A nanobody against a DUF2007 protein from Bacillales

A tyrosine at the end of a target strand is the landmark of this site, lying against the nanobody's framework with two helices close by. The target is a DUF2007 domain-containing protein from Bacillales, and the sequence may cover just one domain. Structures and outcomes alike are computed rather than measured, with each effect drawn from a comparison of predicted interfaces.

Target: MGCRCMWIKWVTIHESYGLPRIAQECRRYLEMKGIRVRLLSKQTKKAGHVYTLQVPLAQQEQAKVLLRDFKNTLK

Starting nanobody: QVQLQESGGGLVQAGGSLRLSCAASGTIDDIVYEGWYRQAPGKERELVAGITTSGSTDYADSVKSRFTISRDNAKNTVYLQMNSLKPEDTAVYYCAALVFDEVFRMYWGQGTQVTVSS

This is the structural model for those sequences.
């Protein structure tokens, strides 16, 4: 009998505007490396489409290391 | 930590040209992508042109061949050369940067008005 997901805190690790491909590639990269990722997209009148990626707080430090590796693939 | 300062907007007649500038300061080595966005009244803000750190460029279909994005690394400045301007190009133009500092987030300039009269 576990409580494994009861207290998941989600933290944002990516927020971008009008860049769906970069957001999706980032999500795919993190998921391939075992990070749980939540993608939120919201249409706003001020900024168009906002793409937000979130990960569990428990995985935040692992995700930050992987994000540095992902950044280097964007060159 | 990144500040973006825009200049070069104004009023121009159709068929004319303008050059927008976006000077970046702060932790500029963290920038991974820079772009120009525009927003006309009643419309969503849209990416007009973007440039990667390697110099690869991308353009909205509506501005291809008329607009050119470029970067001067010595001045940390990104330019948008806008030629053959049309009234439908009228909008507030925003410089933006996707910045990586442990996470990815966007930084924005204040916006500069471009008005194209017929």
């Amino acid at each position: 009998m576990g409580c494994r997901c009861m207290w998941i805190k989600w933290v944002t690790i990516h927020e971008s505007y009008g860049l769906p491909r970069i957001a999706q590639e980032c999500r795919r990269y993190l998921e391939m490396k075992g990070i749980r990722v939540r993608l939120l997209s919201k249409q706003t009148k001020k900024a168009g489409h906002v793409y937000t990626l979130q990960v569990p707080l428990a995985q935040q430090e692992q995700a930050k290391v992987l994000l540095r590796d992902f950044k280097n693939t964007l060159k | 930590q990144v500040q973006l300062q825009e200049s070069g907007g104004g009023l121009v007649q159709a068929g004319g040209s303008l050059r927008l500038s976006c000077a970046a300061s702060g932790t500029i080595d963290d920038i991974v992508y820079e772009g120009w966005y525009r927003q006309a009244p009643g419309k969503e803000r849209e990416l007009v042109a973007g440039i990667t750190t390697s110099g690869s460029t991308d353009y909205a279909d509506s501005v291809k061949s008329r607009f050119t994005i470029s970067r001067d690394n010595a001045k940390n400045t990104v330019y948008l050369q806008m030629n053959s301007l049309k009234p439908e190009d009228t909008a507030v133009y925003y410089c933006a940067a996707l910045v990586f500092d442990e996470v990815f987030r966007m930084y924005w300039g204040q916006g500069t008005q471009v008005t194209v009269s017929s």

Numbering is sequential along each chain and follows no antibody scheme. The tyrosine is target Y17, which meets the binder's Y37, M106 and W108. CDR3 runs along the strand carrying target I13 to E15 and touches the helix bearing K64 to K71. All mutations are in the binder. Each mutant is built on and compared with the reference, the best design so far, which is initially the starting nanobody.

Y33G, in CDR1, is predicted to bind far worse. The tyrosine rests on target L19, whereas glycine keeps no steady contact. The pose shifts, and framework hydrogen bonds to target Y17, Q43 and K45 are lost, suggesting that the ring helps seat the whole nanobody.

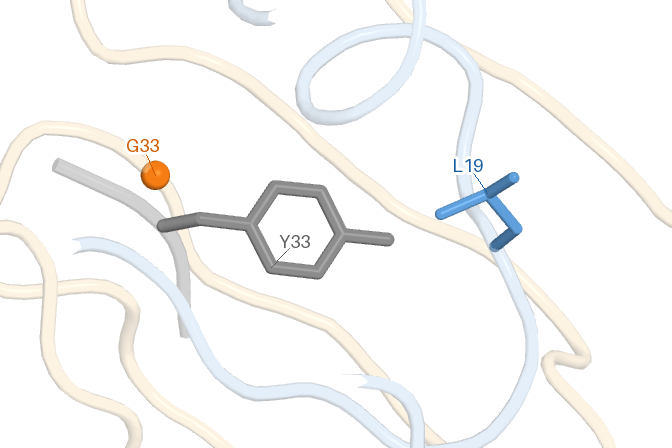
Y33G beside target L19, with the old side chain gray, the new one orange and target residues blue, as in all the close-ups. The close-ups each come from a single predicted structure, whose polar contacts are dashed; only those that persist from model to model count as bonds in the text.

V103I, in CDR3, is predicted to be tolerated, with no real gain. Both side chains lie against target I13. Both are also β-branched and hydrophobic, and the extra carbon apparently adds little. The reference keeps valine.

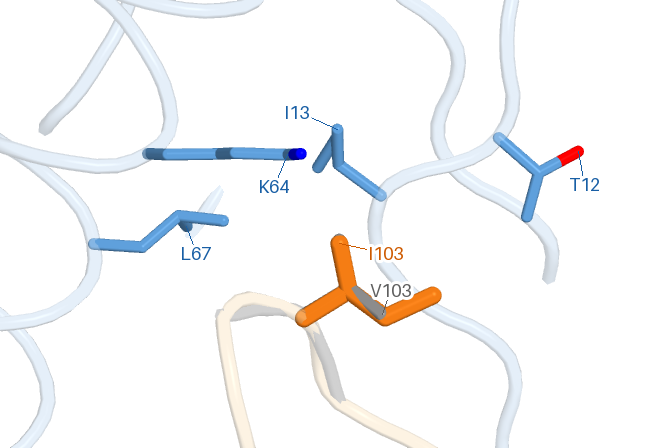
V103I with target T12, I13, K64 and L67.

With E102K, also in CDR3, predicted affinity is lower. The glutamate forms a salt bridge with target K64. Lysine still touches that residue but puts two positive charges together, a plausible source of the penalty. Binder E44 also loses contact with target G48.

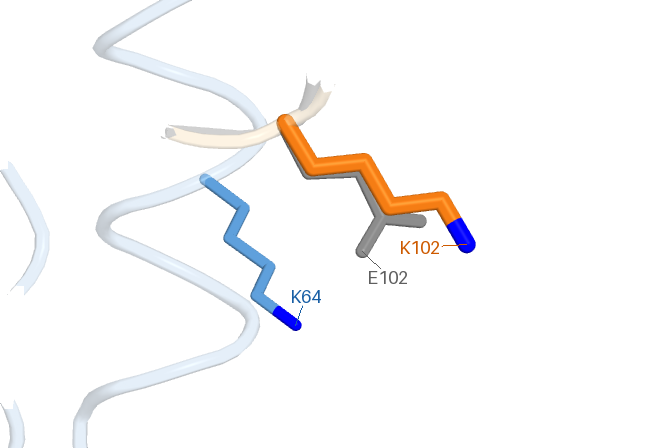
E102K with target K64.

R105P is predicted to be severely damaging. This CDR3 arginine only grazes target E15, yet the mutant has no reliable docking arrangement. The backbone may explain it: neighboring binder F104 pairs with the target strand, and proline, with its restricted geometry and missing amide hydrogen, could distort that stretch.

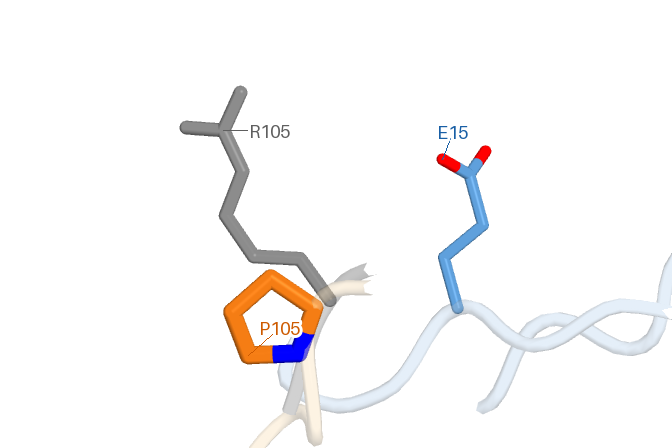
R105P laid onto the earlier design's pose, near target E15.

F104E is computed to be highly unfavorable. At the heart of CDR3, the phenylalanine makes backbone hydrogen bonds with target I13 and E15, while its ring sits among H14, L67, F70, K71 and L74. With glutamate, the complex cannot be modelled confidently. Trading a ring for a carboxylate in this largely nonpolar pocket probably sacrifices packing and makes the charge shed its water.

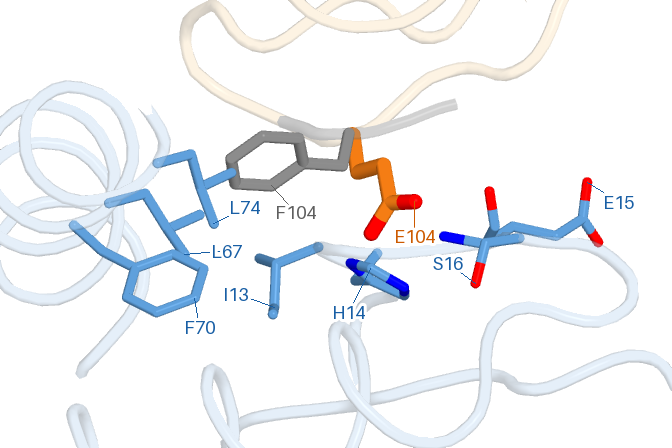
F104E laid onto the earlier design's pose, among target I13, H14, E15, L67, F70 and L74.

The double mutant T53D and F104R is predicted to bind far worse. Binder T53, in CDR2, only brushes target K75, while F104 fills the pocket just described, and the mutant finds no convincing pose. A buried arginine is the likelier culprit, though the aspartate's share cannot be separated.

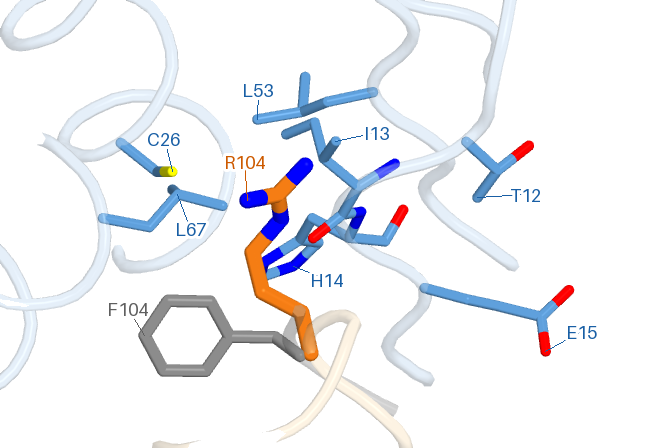
F104R laid onto the earlier design's pose, among target I13, H14, E15, C26 and L67.

T53V with S54R is predicted to be advantageous. Both original CDR2 residues make only glancing contact with target K75. V53 has no steady contact, but R54 lies along K75 and hydrogen-bonds to the backbone of target N72. Binder T52 now also touches K75 and bonds to its backbone. Arginine's reach and hydrogen-bond donors suit the exposed carbonyls at a helix end, although neither mutation is tested alone here. Both enter the reference.

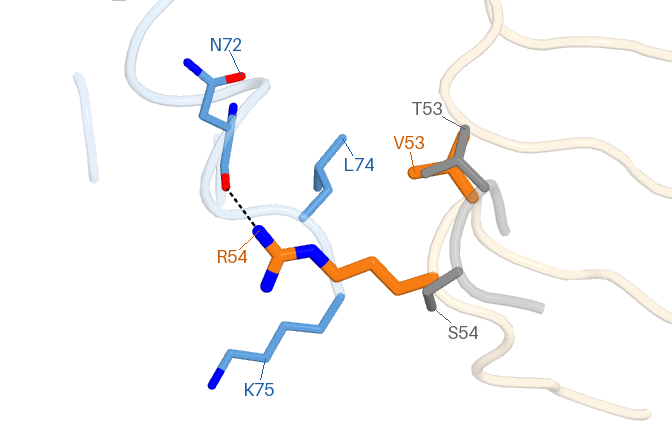
S54R and T53V with target N72, L74 and K75.

F100Y with M106W leaves predicted affinity about the same. In CDR3, Y100 covers target L67, R68 and K71 just as phenylalanine does. Where methionine touches target S16 and Y17, tryptophan keeps S16, gives up Y17 and hydrogen-bonds to H14. Elsewhere, the binder gains contacts with target A47 and H49 but loses the packing on L19 and hydrogen bonds to Y17 and Q43. Gains and losses may cancel, and neither mutation is kept.

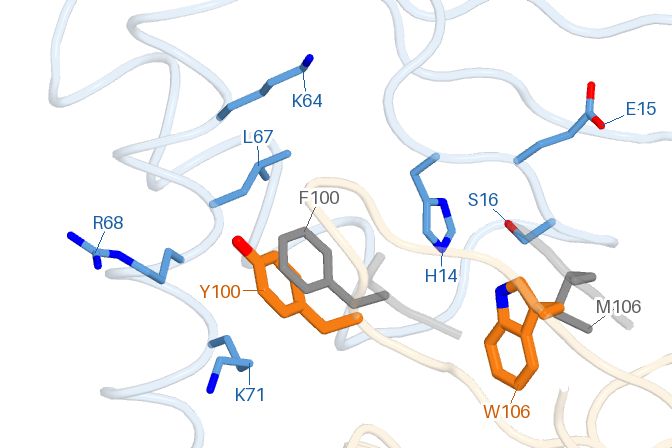
F100Y and M106W with target H14, S16, L67, R68 and K71.

E102G is computed to be roughly neutral. The salt bridge to target K64 disappears, and glycine only skims K64 and L67. Taken with E102K, this suggests that the ion pair is dispensable, while a like charge here is costly. Glutamate stays.

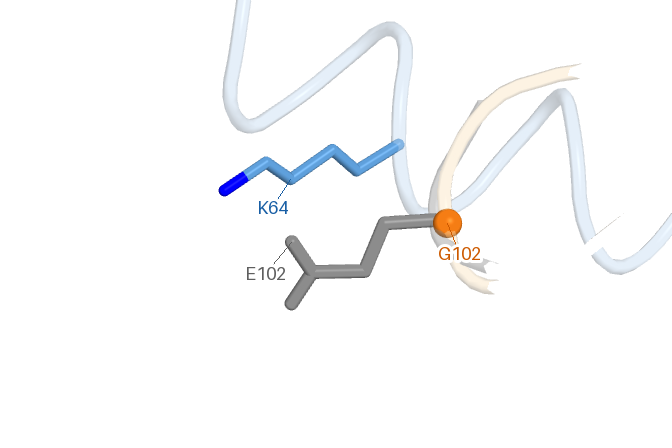
E102G with target K64.

For L98I, predicted affinity is much lower. This CDR3 leucine sits against target I22, and its isomer yields no trustworthy pose. The contacts alone do not explain so large an effect. Isoleucine branches closer to the backbone, which might crowd a tight spot or alter the base of the loop.

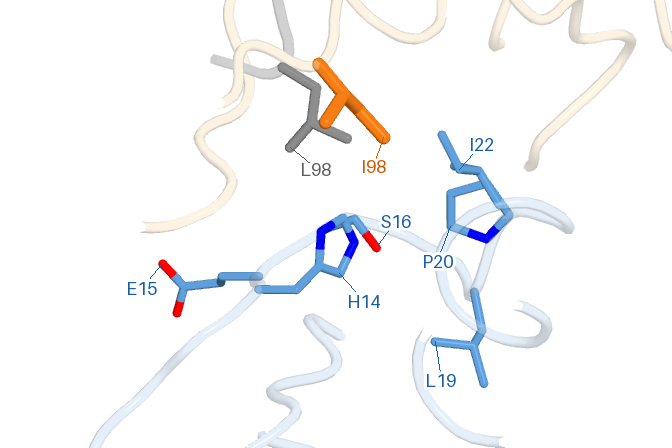
L98I with target H14, E15, S16, L19, P20 and I22.

M106F is predicted to bind better. Phenylalanine touches the same target residues as methionine, S16 and Y17, while binder E44 loses contact with target G48. The gain presumably comes from fit, since a flat, rigid ring can cover this surface with less flexibility to lose than methionine. F106 joins the reference.

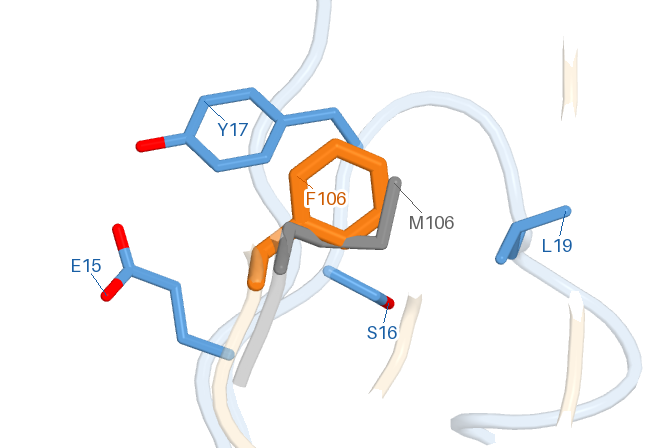
M106F with target E15, S16, Y17 and L19.

Reverting two positions, R54S and F106M, is computed to be unfavorable. Serine still touches target K75 but lacks the arginine's hydrogen bonds to the backbone of N72 and L74. Methionine keeps S16 and Y17, and the contact between binder E44 and target G48 returns. Undoing M106F could account for the decline by itself, so the arginine's own worth remains uncertain. The reference keeps R54 and F106.

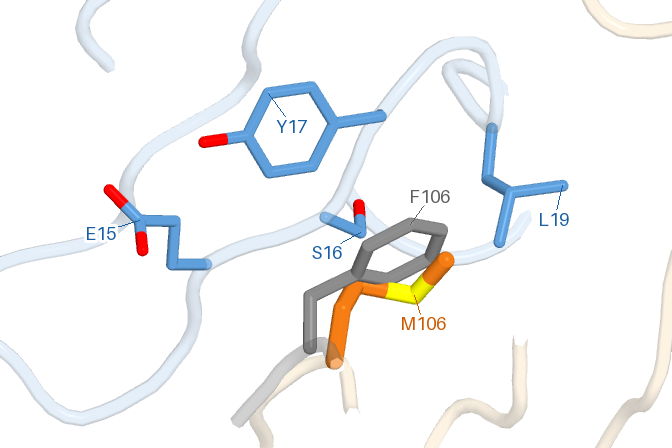
F106M with target E15, S16, Y17 and L19.

F104W is predicted to be very damaging. The phenylalanine is enclosed by target H14, L67, F70 and K71, and tryptophan leaves the binder without a dependable pose. Aromatic character alone seems insufficient. The larger indole probably cannot fit while the backbone stays paired with target I13 and E15.

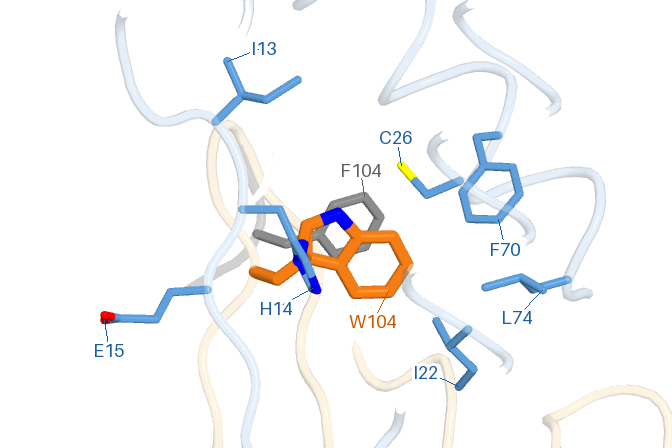
F104W among target I13, H14, E15, I22, C26, F70 and L74.

Combining I28T and F106D gives a far lower predicted affinity. Binder I28, in CDR1, has no steady target contact, whereas F106 covers target S16 and Y17, and the mutant cannot be placed with confidence. A short, charged aspartate seems a poor substitute for that ring, but an indirect effect of I28T cannot be excluded.

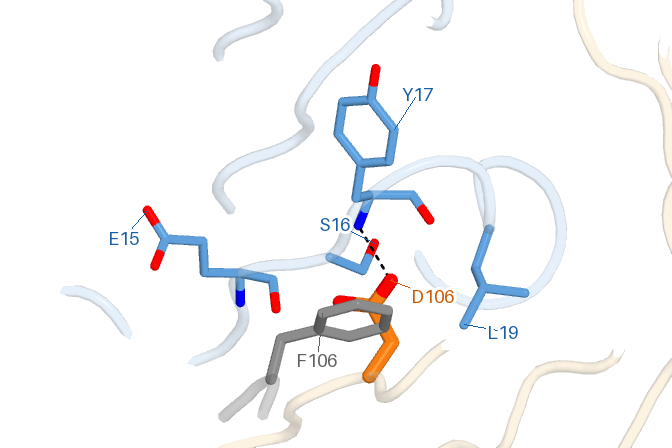
F106D with target E15, S16, Y17 and L19.

T52Y, in CDR2, is computed to be favorable. The threonine touches target K75 and hydrogen-bonds to its backbone. Tyrosine gives up that bond but reaches target I22 and L74 as well as K75. Bridging nonpolar side chains from two parts of the target appears to outweigh the lost bond, and Y52 enters the reference.

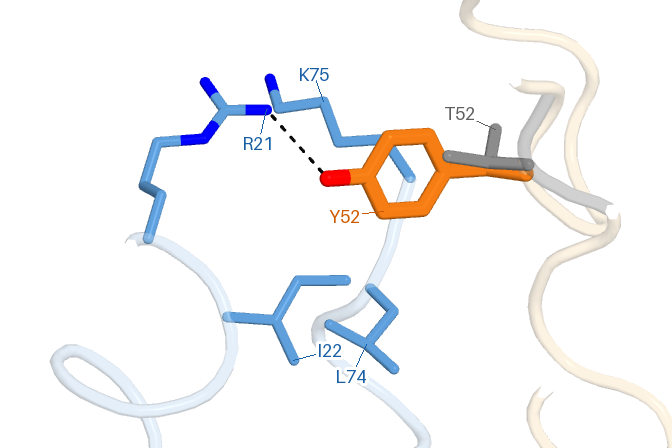
T52Y with target R21, I22, L74 and K75.

Y33F together with F104D is predicted to bind much worse. In the reference, binder Y33 rests on target L19 and I22 and F104 occupies its pocket, but no credible pose emerges for the mutant. Aspartate probably carries the same burial penalty as glutamate. The pairing leaves open whether Y33 needs its hydroxyl.

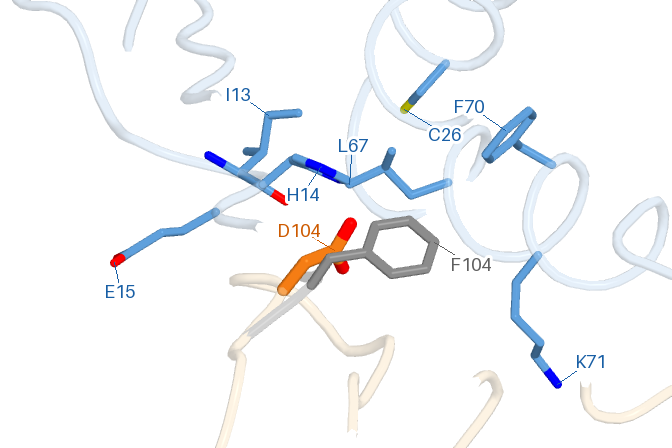
F104D laid onto the earlier design's pose, among target I13, H14, E15, C26, L67, F70 and K71.

The best design overall carries T52Y, T53V, S54R and M106F. It is predicted to bind far better than the starting nanobody, and its interface is modelled with confidence.

Final nanobody: QVQLQESGGGLVQAGGSLRLSCAASGTIDDIVYEGWYRQAPGKERELVAGIYVRGSTDYADSVKSRFTISRDNAKNTVYLQMNSLKPEDTAVYYCAALVFDEVFRFYWGQGTQVTVSS

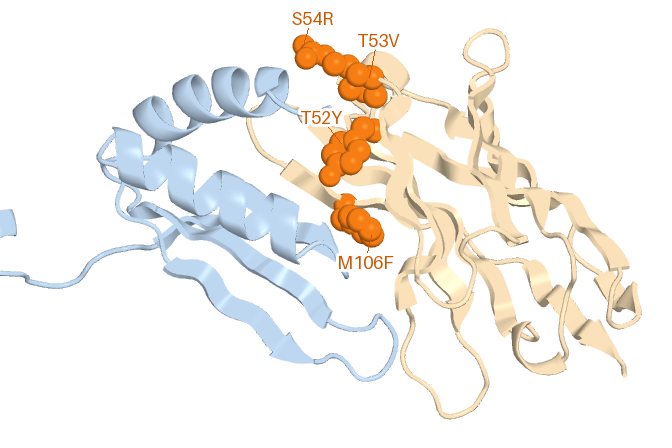
The final complex, with the target pale blue, the binder pale orange and side chains that differ from the start as orange spheres.

For this target, the predictions favor a CDR3 that pairs with the strand at target I13 and E15 and places phenylalanine 104 against L67 and F70. Around that anchor they favor leucine 98 on target I22, tyrosine 33 on L19 and I22, and phenylalanine 106 on S16 and Y17. In CDR2, tyrosine 52 spans target I22, L74 and K75, and arginine 54, favored in combination with valine 53, reaches the backbone at the helix end. The framework completes the modelled interface, with binder Y37 and W108 on target Y17, and binder Q39, E44 and R45 along the stretch from target Q43 to G48.

There is predicted latitude at binder position 103 for valine or isoleucine, and at 102 for glutamate or glycine. The changes to avoid, on these predictions, are a charge or a larger ring at 104, proline at 105, isoleucine at 98, glycine at 33, lysine at 102 and probably aspartate at 106.